# Mutations in a minibinder against Burkholderiales phosphoglycerate mutase

A methionine at the end of a helix marks this site on phosphoglycerate mutase from Burkholderiales, lying between an open β-strand edge and a helical surface bearing aromatic side chains. The starting 66-residue minibinder pairs its second strand with that edge and rests two helices on the adjoining surface. All structures and binding effects described here are computed predictions, and none has been measured.

Target sequence: MKTITLVRHGESEANAGLPSGDPALIPLTATGIAQAAHWARSMDWQPAQVFSSYYQRAQHTAAPCAARWRLPIETIENLHEFVTLPPDEVAGTTNLARKPLIDAYWARAEPAHCTGPGAESFLAFAGRVDQVRVRLEALPDRSVVFGHGMWLAMLVWRCMGFPVDSTRAMQAFRAFQLGLPMPNCCSYALHGDDGHWAIRFAAALPRALPTPGEQAMQIQ

Starting binder: MVKFEYNDKDDEFFIYFSSDTKEKDPKTLEEAFKVIKKLFKKSPDKEEREKYLKILKDFIKDEKKK

In silico complex, binder last:
Amino acid sequence: MKTITLVRHGESEANAGLPSGDPALIPLTATGIAQAAHWARSMDWQPAQVFSSYYQRAQHTAAPCAARWRLPIETIENLHEFVTLPPDEVAGTTNLARKPLIDAYWARAEPAHCTGPGAESFLAFAGRVDQVRVRLEALPDRSVVFGHGMWLAMLVWRCMGFPVDSTRAMQAFRAFQLGLPMPNCCSYALHGDDGHWAIRFAAALPRALPTPGEQAMQIQ
Amino acid sequence: MVKFEYNDKDDEFFIYFSSDTKEKDPKTLEEAFKVIKKLFKKSPDKEEREKYLKILKDFIKDEKKK
Repeated sequence: MKTITLVRHGESEANAGLPSGDPALIPLTATGIAQAAHWARSMDWQPAQVFSSYYQRAQHTAAPCAARWRLPIETIENLHEFVTLPPDEVAGTTNLARKPLIDAYWARAEPAHCTGPGAESFLAFAGRVDQVRVRLEALPDRSVVFGHGMWLAMLVWRCMGFPVDSTRAMQAFRAFQLGLPMPNCCSYALHGDDGHWAIRFAAALPRALPTPGEQAMQIQ
Repeated sequence: MVKFEYNDKDDEFFIYFSSDTKEKDPKTLEEAFKVIKKLFKKSPDKEEREKYLKILKDFIKDEKKK
């Protein structure tokens, strides 16, 4: 039996309602930095390896854990968050200002549609989550993986065996994702061996510092 | 094969699956909906919760016919 711990990054400037540009470079807030430090201090076990997406907010959330245990942070390709809108077209706006565009994207619910340069289709996103899932199942026991909320929701969706290749499936995924608990620095655990796995979320898991609002998990 | 467990006391859920889970079993889809429904009881907005659960219920019903 092995356990892979999956952690959503701490509060970012975009989560806090500040304008943002390049998704890869969105920094943590002071609250997000404190959340990451608290998460790392709260560990009562030693990680074997530390992984992160290449996005700055995930890397910086992993940093206190990596430093505490003197481990390098290894980047996992394709672990970064879903990019639904072209970053250059929305740069300098808040998530709240983007909401009409985000709502239109999900209302259209065309799995193969890409909204423009630098964005990705729902099918492409699901495909890269499927690729990383294979790698996650091969990681050593006590690996810790720092990533993103919508990405984790898709992992759970795909682990349940649900499709992504129809409007109905895409709409259902969005409804599921909006109800899935995903506060900043929350933990999901992937438990398993020999091809039999469980994904666990527990409300009793230690929480980092208070998150500025659970609505932030719903605007991704 | 997918199985679901929900622990009301600790607000925990478990989704058990195999690495080769590509087959959909109608019983598995019903169990998945039961867990999702319990998770959504904690949603803050009753109207939104009912909307999302209806979308998911209809989707699972359609998937069971396949």

Each variant is made from and compared with the reference, the best design at that point. Mutations are always in the binder, and residues numbered above 100 belong to the target.

## Thr21→Ile and Leu56→Ala

Loop residue Thr21 has no stable target contact, whereas Leu56 in the second helix sits against target Trp157, Ala172, Ala175 and Phe176. The pair of mutations is predicted to be harmful. Ile21 only grazes the target, and Ala56 loses the leucine's contacts, probably leaving a hydrophobic hollow unfilled.

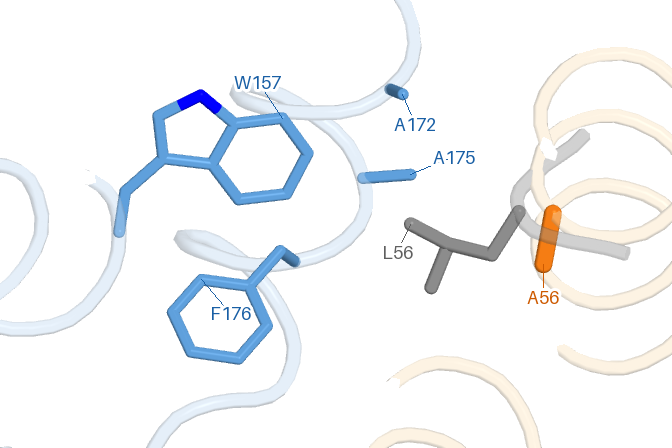
Leu56→Ala, with the old side chain in gray, the new one in orange, and target Trp157, Ala172, Ala175 and Phe176 in blue. Throughout, dashed lines are the polar contacts of just the one model drawn; only those that persist from model to model count as bonds in the text.

## Phe17→Trp

Phe17, on the pairing strand, contacts target Arg133, Cys159, Leu190, Trp197, Ala198 and Ile199. With tryptophan here, predicted affinity increases, and this variant becomes the reference. Trp17 keeps the same neighbours and the backbone hydrogen bond to Trp197, while binder Ile15 gains packing against Ile199. The larger ring probably fills the pocket more completely.

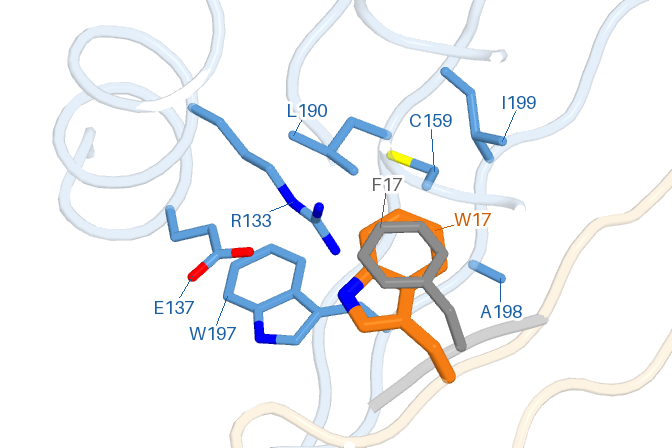
Phe17→Trp among target Arg133, Cys159, Leu190, Trp197 and Ile199.

## Ile15→Val and Leu39→Phe

Strand residue Ile15 touches target Met160 and Ile199, and Leu39 in the first helix touches Leu180 and Phe201. Predicted binding is reduced. Val15 retains its partners, but Phe39 moves to Pro181, and binder Phe40 and Leu56 lose contact with Phe176 and Trp157, respectively. The bulky ring may disturb helix packing, although the smaller valine could also contribute.

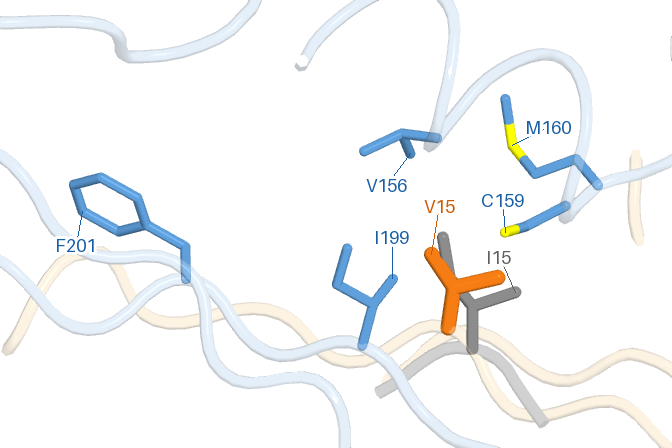
Ile15→Val beside target Val156, Cys159, Met160, Ile199 and Phe201.

## Phe14→Ile

Phe14, on the pairing strand, lies against target Arg200. The mutation is predicted to be harmless but brings no clear gain, so the reference stays. Ile14 makes the same contact, suggesting that an aromatic ring is unnecessary here.

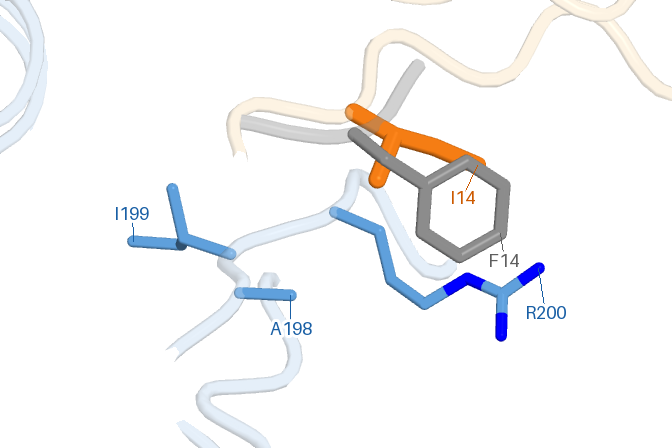
Phe14→Ile opposite target Ala198, Ile199 and Arg200.

## Tyr16→Arg and Leu39→Phe

Strand residue Tyr16 covers target Ala198, while Leu39 meets Leu180 and Phe201. Predicted affinity decreases. Arg16 only brushes the target strand, Phe39 again moves to Pro181, and binder Phe40 again loses Phe176. The recurrence casts suspicion on Phe39, though it is never tested alone.

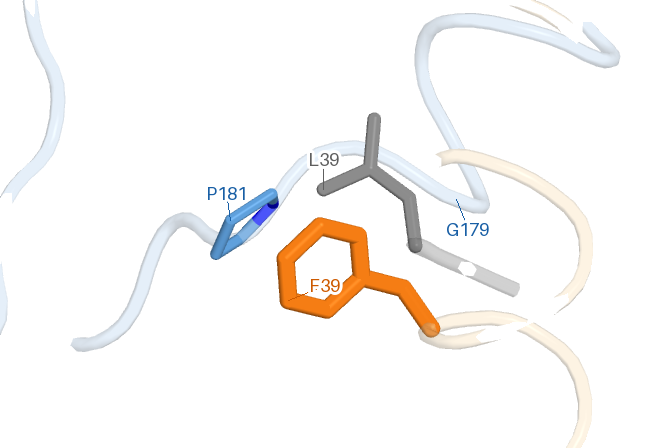
Leu39→Phe near target Gly179 and Pro181, with the old binder laid onto the new pose.

## Ile36→Glu and Ile55→Leu

Ile36 in the first helix contacts target Met160 and Phe176, and Ile55 in the second contacts Ala175. This combination is predicted to be very harmful. The complex cannot be modelled reliably, so the new contacts are unknown. Burying a carboxylate among nonpolar side chains seems a likelier cause than exchanging isoleucine for leucine.

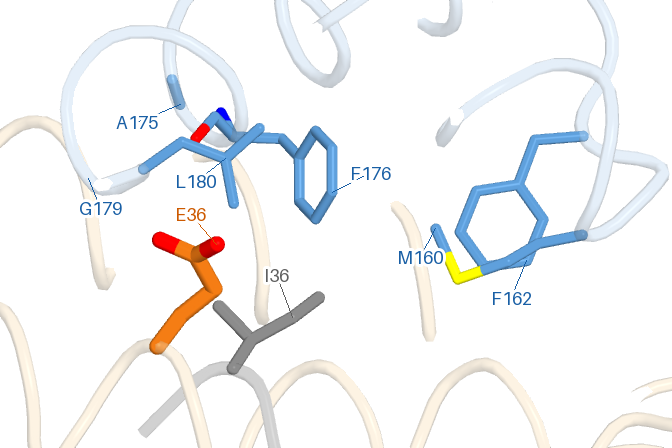
Ile36→Glu with target Met160, Phe162, Phe176 and Leu180.

## Ile36→Leu and Phe59→Leu

Ile36 rests on target Met160 and Phe176, while Phe59 in the second helix nestles among Trp157, Phe162, Pro163, Arg168, Ala169 and Ala172. With both replaced, predicted binding is reduced. The leucines keep these partners, and Leu36 adds Phe162, so the local contacts do not explain the result. Small losses elsewhere, including that between binder Leu39 and Phe201, may reflect a poorer fit.

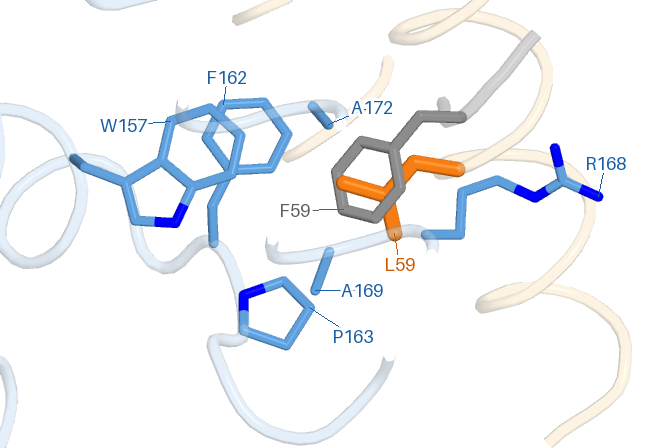
Phe59→Leu among target Trp157, Phe162, Pro163 and Arg168.

## Asp11→Asn and Lys24→Ser

Asp11 begins the pairing strand with a backbone hydrogen bond to target Ala203, and loop residue Lys24 leans on Gly161. Together the mutations are predicted to be helpful, and both enter the reference. Asn11 has only a light contact with Ala203, but Ser24 hydrogen-bonds to the backbones of Met160 and Gly161. A small polar residue may let the loop settle against the end of the target helix, although removing the charge at position 11 could also matter.

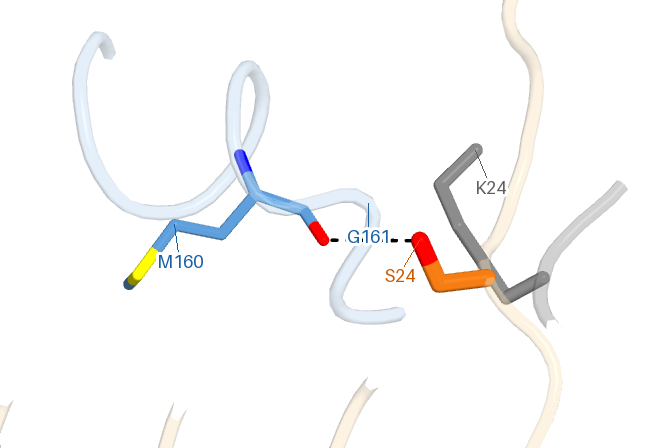
Lys24→Ser next to target Met160 and Gly161.

## Ser43→Ala and Leu56→Lys

Loop residue Ser43 hydrogen-bonds to the backbone of target Gly179, and Leu56 contacts Trp157, Ala172 and Phe176. Predicted affinity decreases sharply. Neither replacement holds a lasting contact, and the binder shifts on the target. Alanine lacks the bonding hydroxyl, and lysine's charge is probably ill suited to the aromatic hollow.

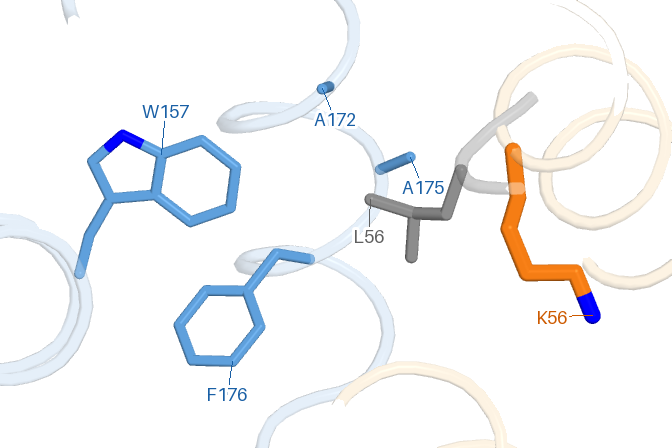
Leu56→Lys with target Trp157, Ala172, Ala175 and Phe176.

## Val2→Ile and Phe14→Ile

Val2 in the first strand touches target Met160, and Phe14 still lies against Arg200. Predicted binding is improved, and both mutations are carried forward. Each isoleucine keeps its predecessor's partner, while binder Phe59 gains contact with Trp157. Because Phe14→Ile alone is about neutral in an earlier reference, the extra bulk beside Met160 is the likelier source of the gain.

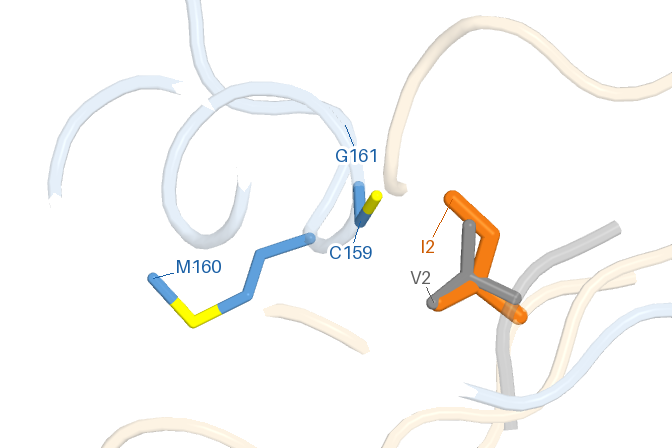
Val2→Ile beside target Cys159, Met160 and Gly161.

## Lys22→Arg and Phe59→His

Loop residue Lys22 skims target Gly161, while Phe59 fills the pocket lined by Trp157, Phe162 and Pro163. Here predicted binding is greatly reduced. Arg22 makes no persistent contact, His59 retains only Arg168 and Ala172, and the binder shifts, losing the hydrogen bond from Ser24 to Met160. The smaller, more polar ring probably suits this hydrophobic pocket poorly.

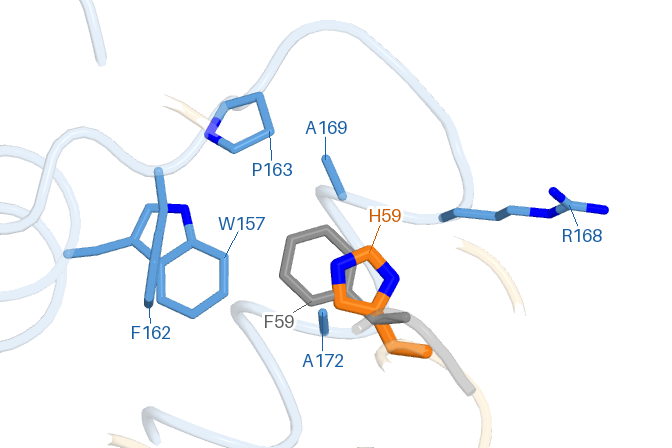
Phe59→His with target Trp157, Phe162, Pro163, Arg168 and Ala172.

## Leu29→Met and Tyr52→Phe

Leu29 in the first helix touches target Phe162, and Tyr52 in the second lies over Ala175, Leu178 and Gly179. Predicted affinity increases, making this variant the reference. Both replacements keep those partners, and binder Ile36 regains contact with Met160. Flexible methionine may fit the target ring better, or losing the tyrosine hydroxyl may ease burial, but the contacts do not distinguish these explanations.

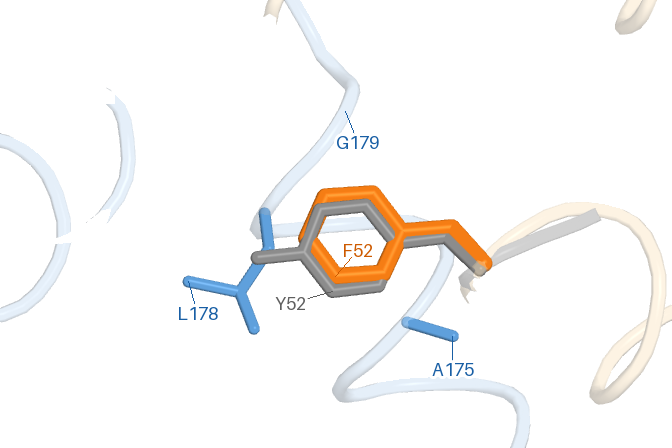
Tyr52→Phe against target Ala175, Leu178 and Gly179.

## Ile36→Glu and Asp62→Asn

Ile36 contacts target Met160 and Phe176, and Asp62 in the second helix forms a salt bridge with Arg168. The two mutations are predicted to be severely harmful. Glu36 keeps Phe176 but loses Met160, and Asn62 replaces the salt bridge with a hydrogen bond. Both variants containing Glu36 fare very poorly, which points to the cost of a buried charge, though the lost ion pair may add to it.

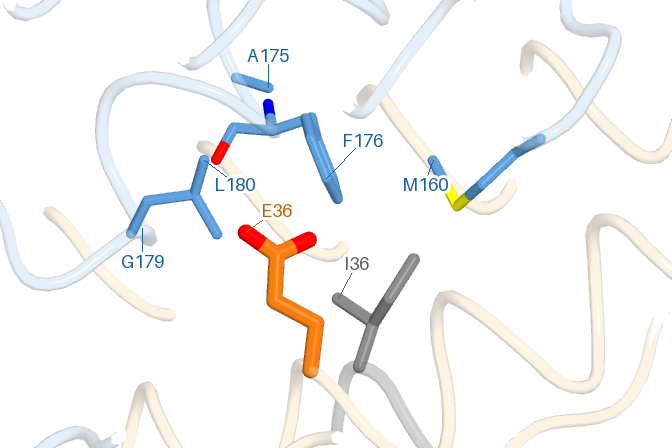
Ile36→Glu near target Met160, Phe176, Gly179 and Leu180.

## Met29→Gln and Leu56→Tyr

Met29 rests on target Phe162, and Leu56 on Trp157, Ala172 and Phe176. In this variant, predicted affinity decreases. Gln29 still reaches Phe162, whereas Tyr56 keeps Trp157 but trades Ala172 and Phe176 for Phe162. Tyrosine may be too large for the leucine's hollow, and glutamine offers a less hydrophobic surface than methionine.

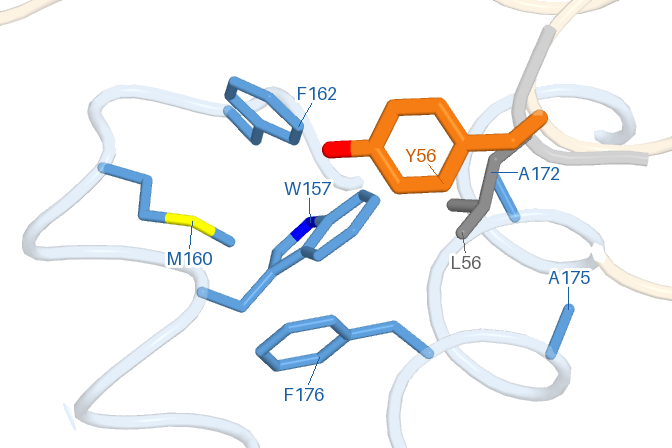
Leu56→Tyr among target Trp157, Phe162, Ala172 and Phe176.

## Trp17→Arg and Ser18→Ala

Trp17 occupies the pocket of target Cys159, Leu190, Trp197, Ala198 and Ile199, while its strand neighbour Ser18 lightly contacts Gly195 and His196. Predicted binding is reduced. Ala18 behaves much like serine. Arg17 keeps the backbone bond to Trp197 and hydrogen-bonds to the Cys159 backbone, but gives up most of the packing and comes close to Arg133. Lost burial and charge repulsion probably outweigh the added bond.

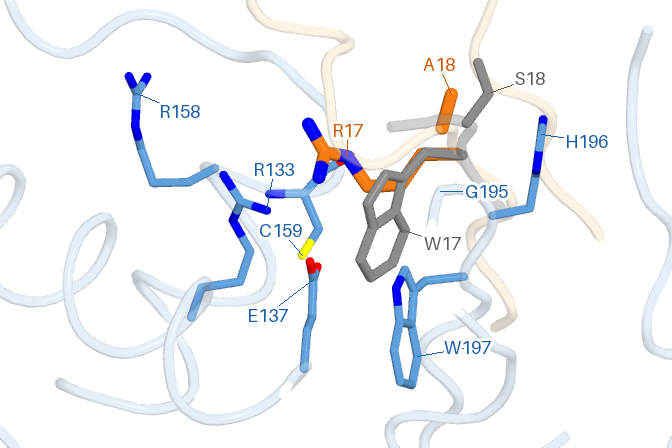
Trp17→Arg and Ser18→Ala with target Arg133, Cys159, Gly195, His196 and Trp197.

## The final design and what the target favors

The best design overall is the reference established by Leu29→Met and Tyr52→Phe, which also carries Val2→Ile, Asp11→Asn, Phe14→Ile, Phe17→Trp and Lys24→Ser. Its predicted binding is greatly improved over the start, and its interface is modelled with confidence.

Final binder: MIKFEYNDKDNEFIIYWSSDTKESDPKTMEEAFKVIKKLFKKSPDKEEREKFLKILKDFIKDEKKK

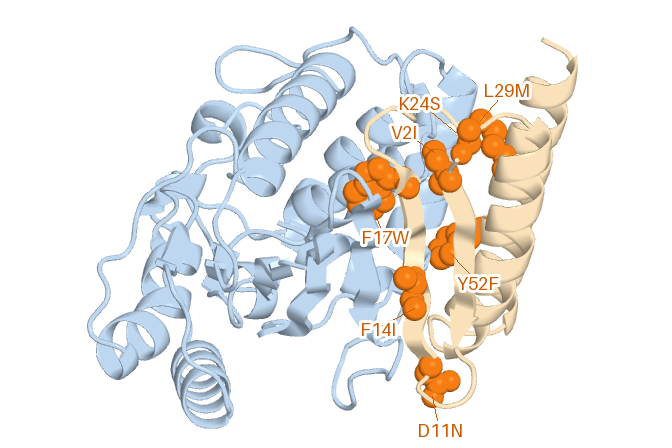
The final complex, with the target in pale blue, the binder in pale orange and side chains that differ from the start as orange spheres.

The predictions favor a binder strand that pairs with the target edge from Gly195 to Ala203 and places a large aromatic residue, tryptophan among those tried, at position 17. Position 14 accepts either isoleucine or phenylalanine. Target Met160 is surrounded by hydrophobic binder residues at 2, 4, 13, 15 and 36. On the helices, the favored set is Ile36, Leu39, Leu56 and Phe59, with Met29 and Phe52 supported as a pair. Polar residues appear best placed where they have a specific partner, as binder Ser24 and Ser43 do in the target backbone and Asp62 does in Arg168.

Most mutations come in pairs, so individual assignments remain inferences. With that caution, the predictions favor keeping charge out of positions 17, 36 and 56, and avoiding phenylalanine at 39, a much smaller or larger residue at 56, and leucine or histidine at 59.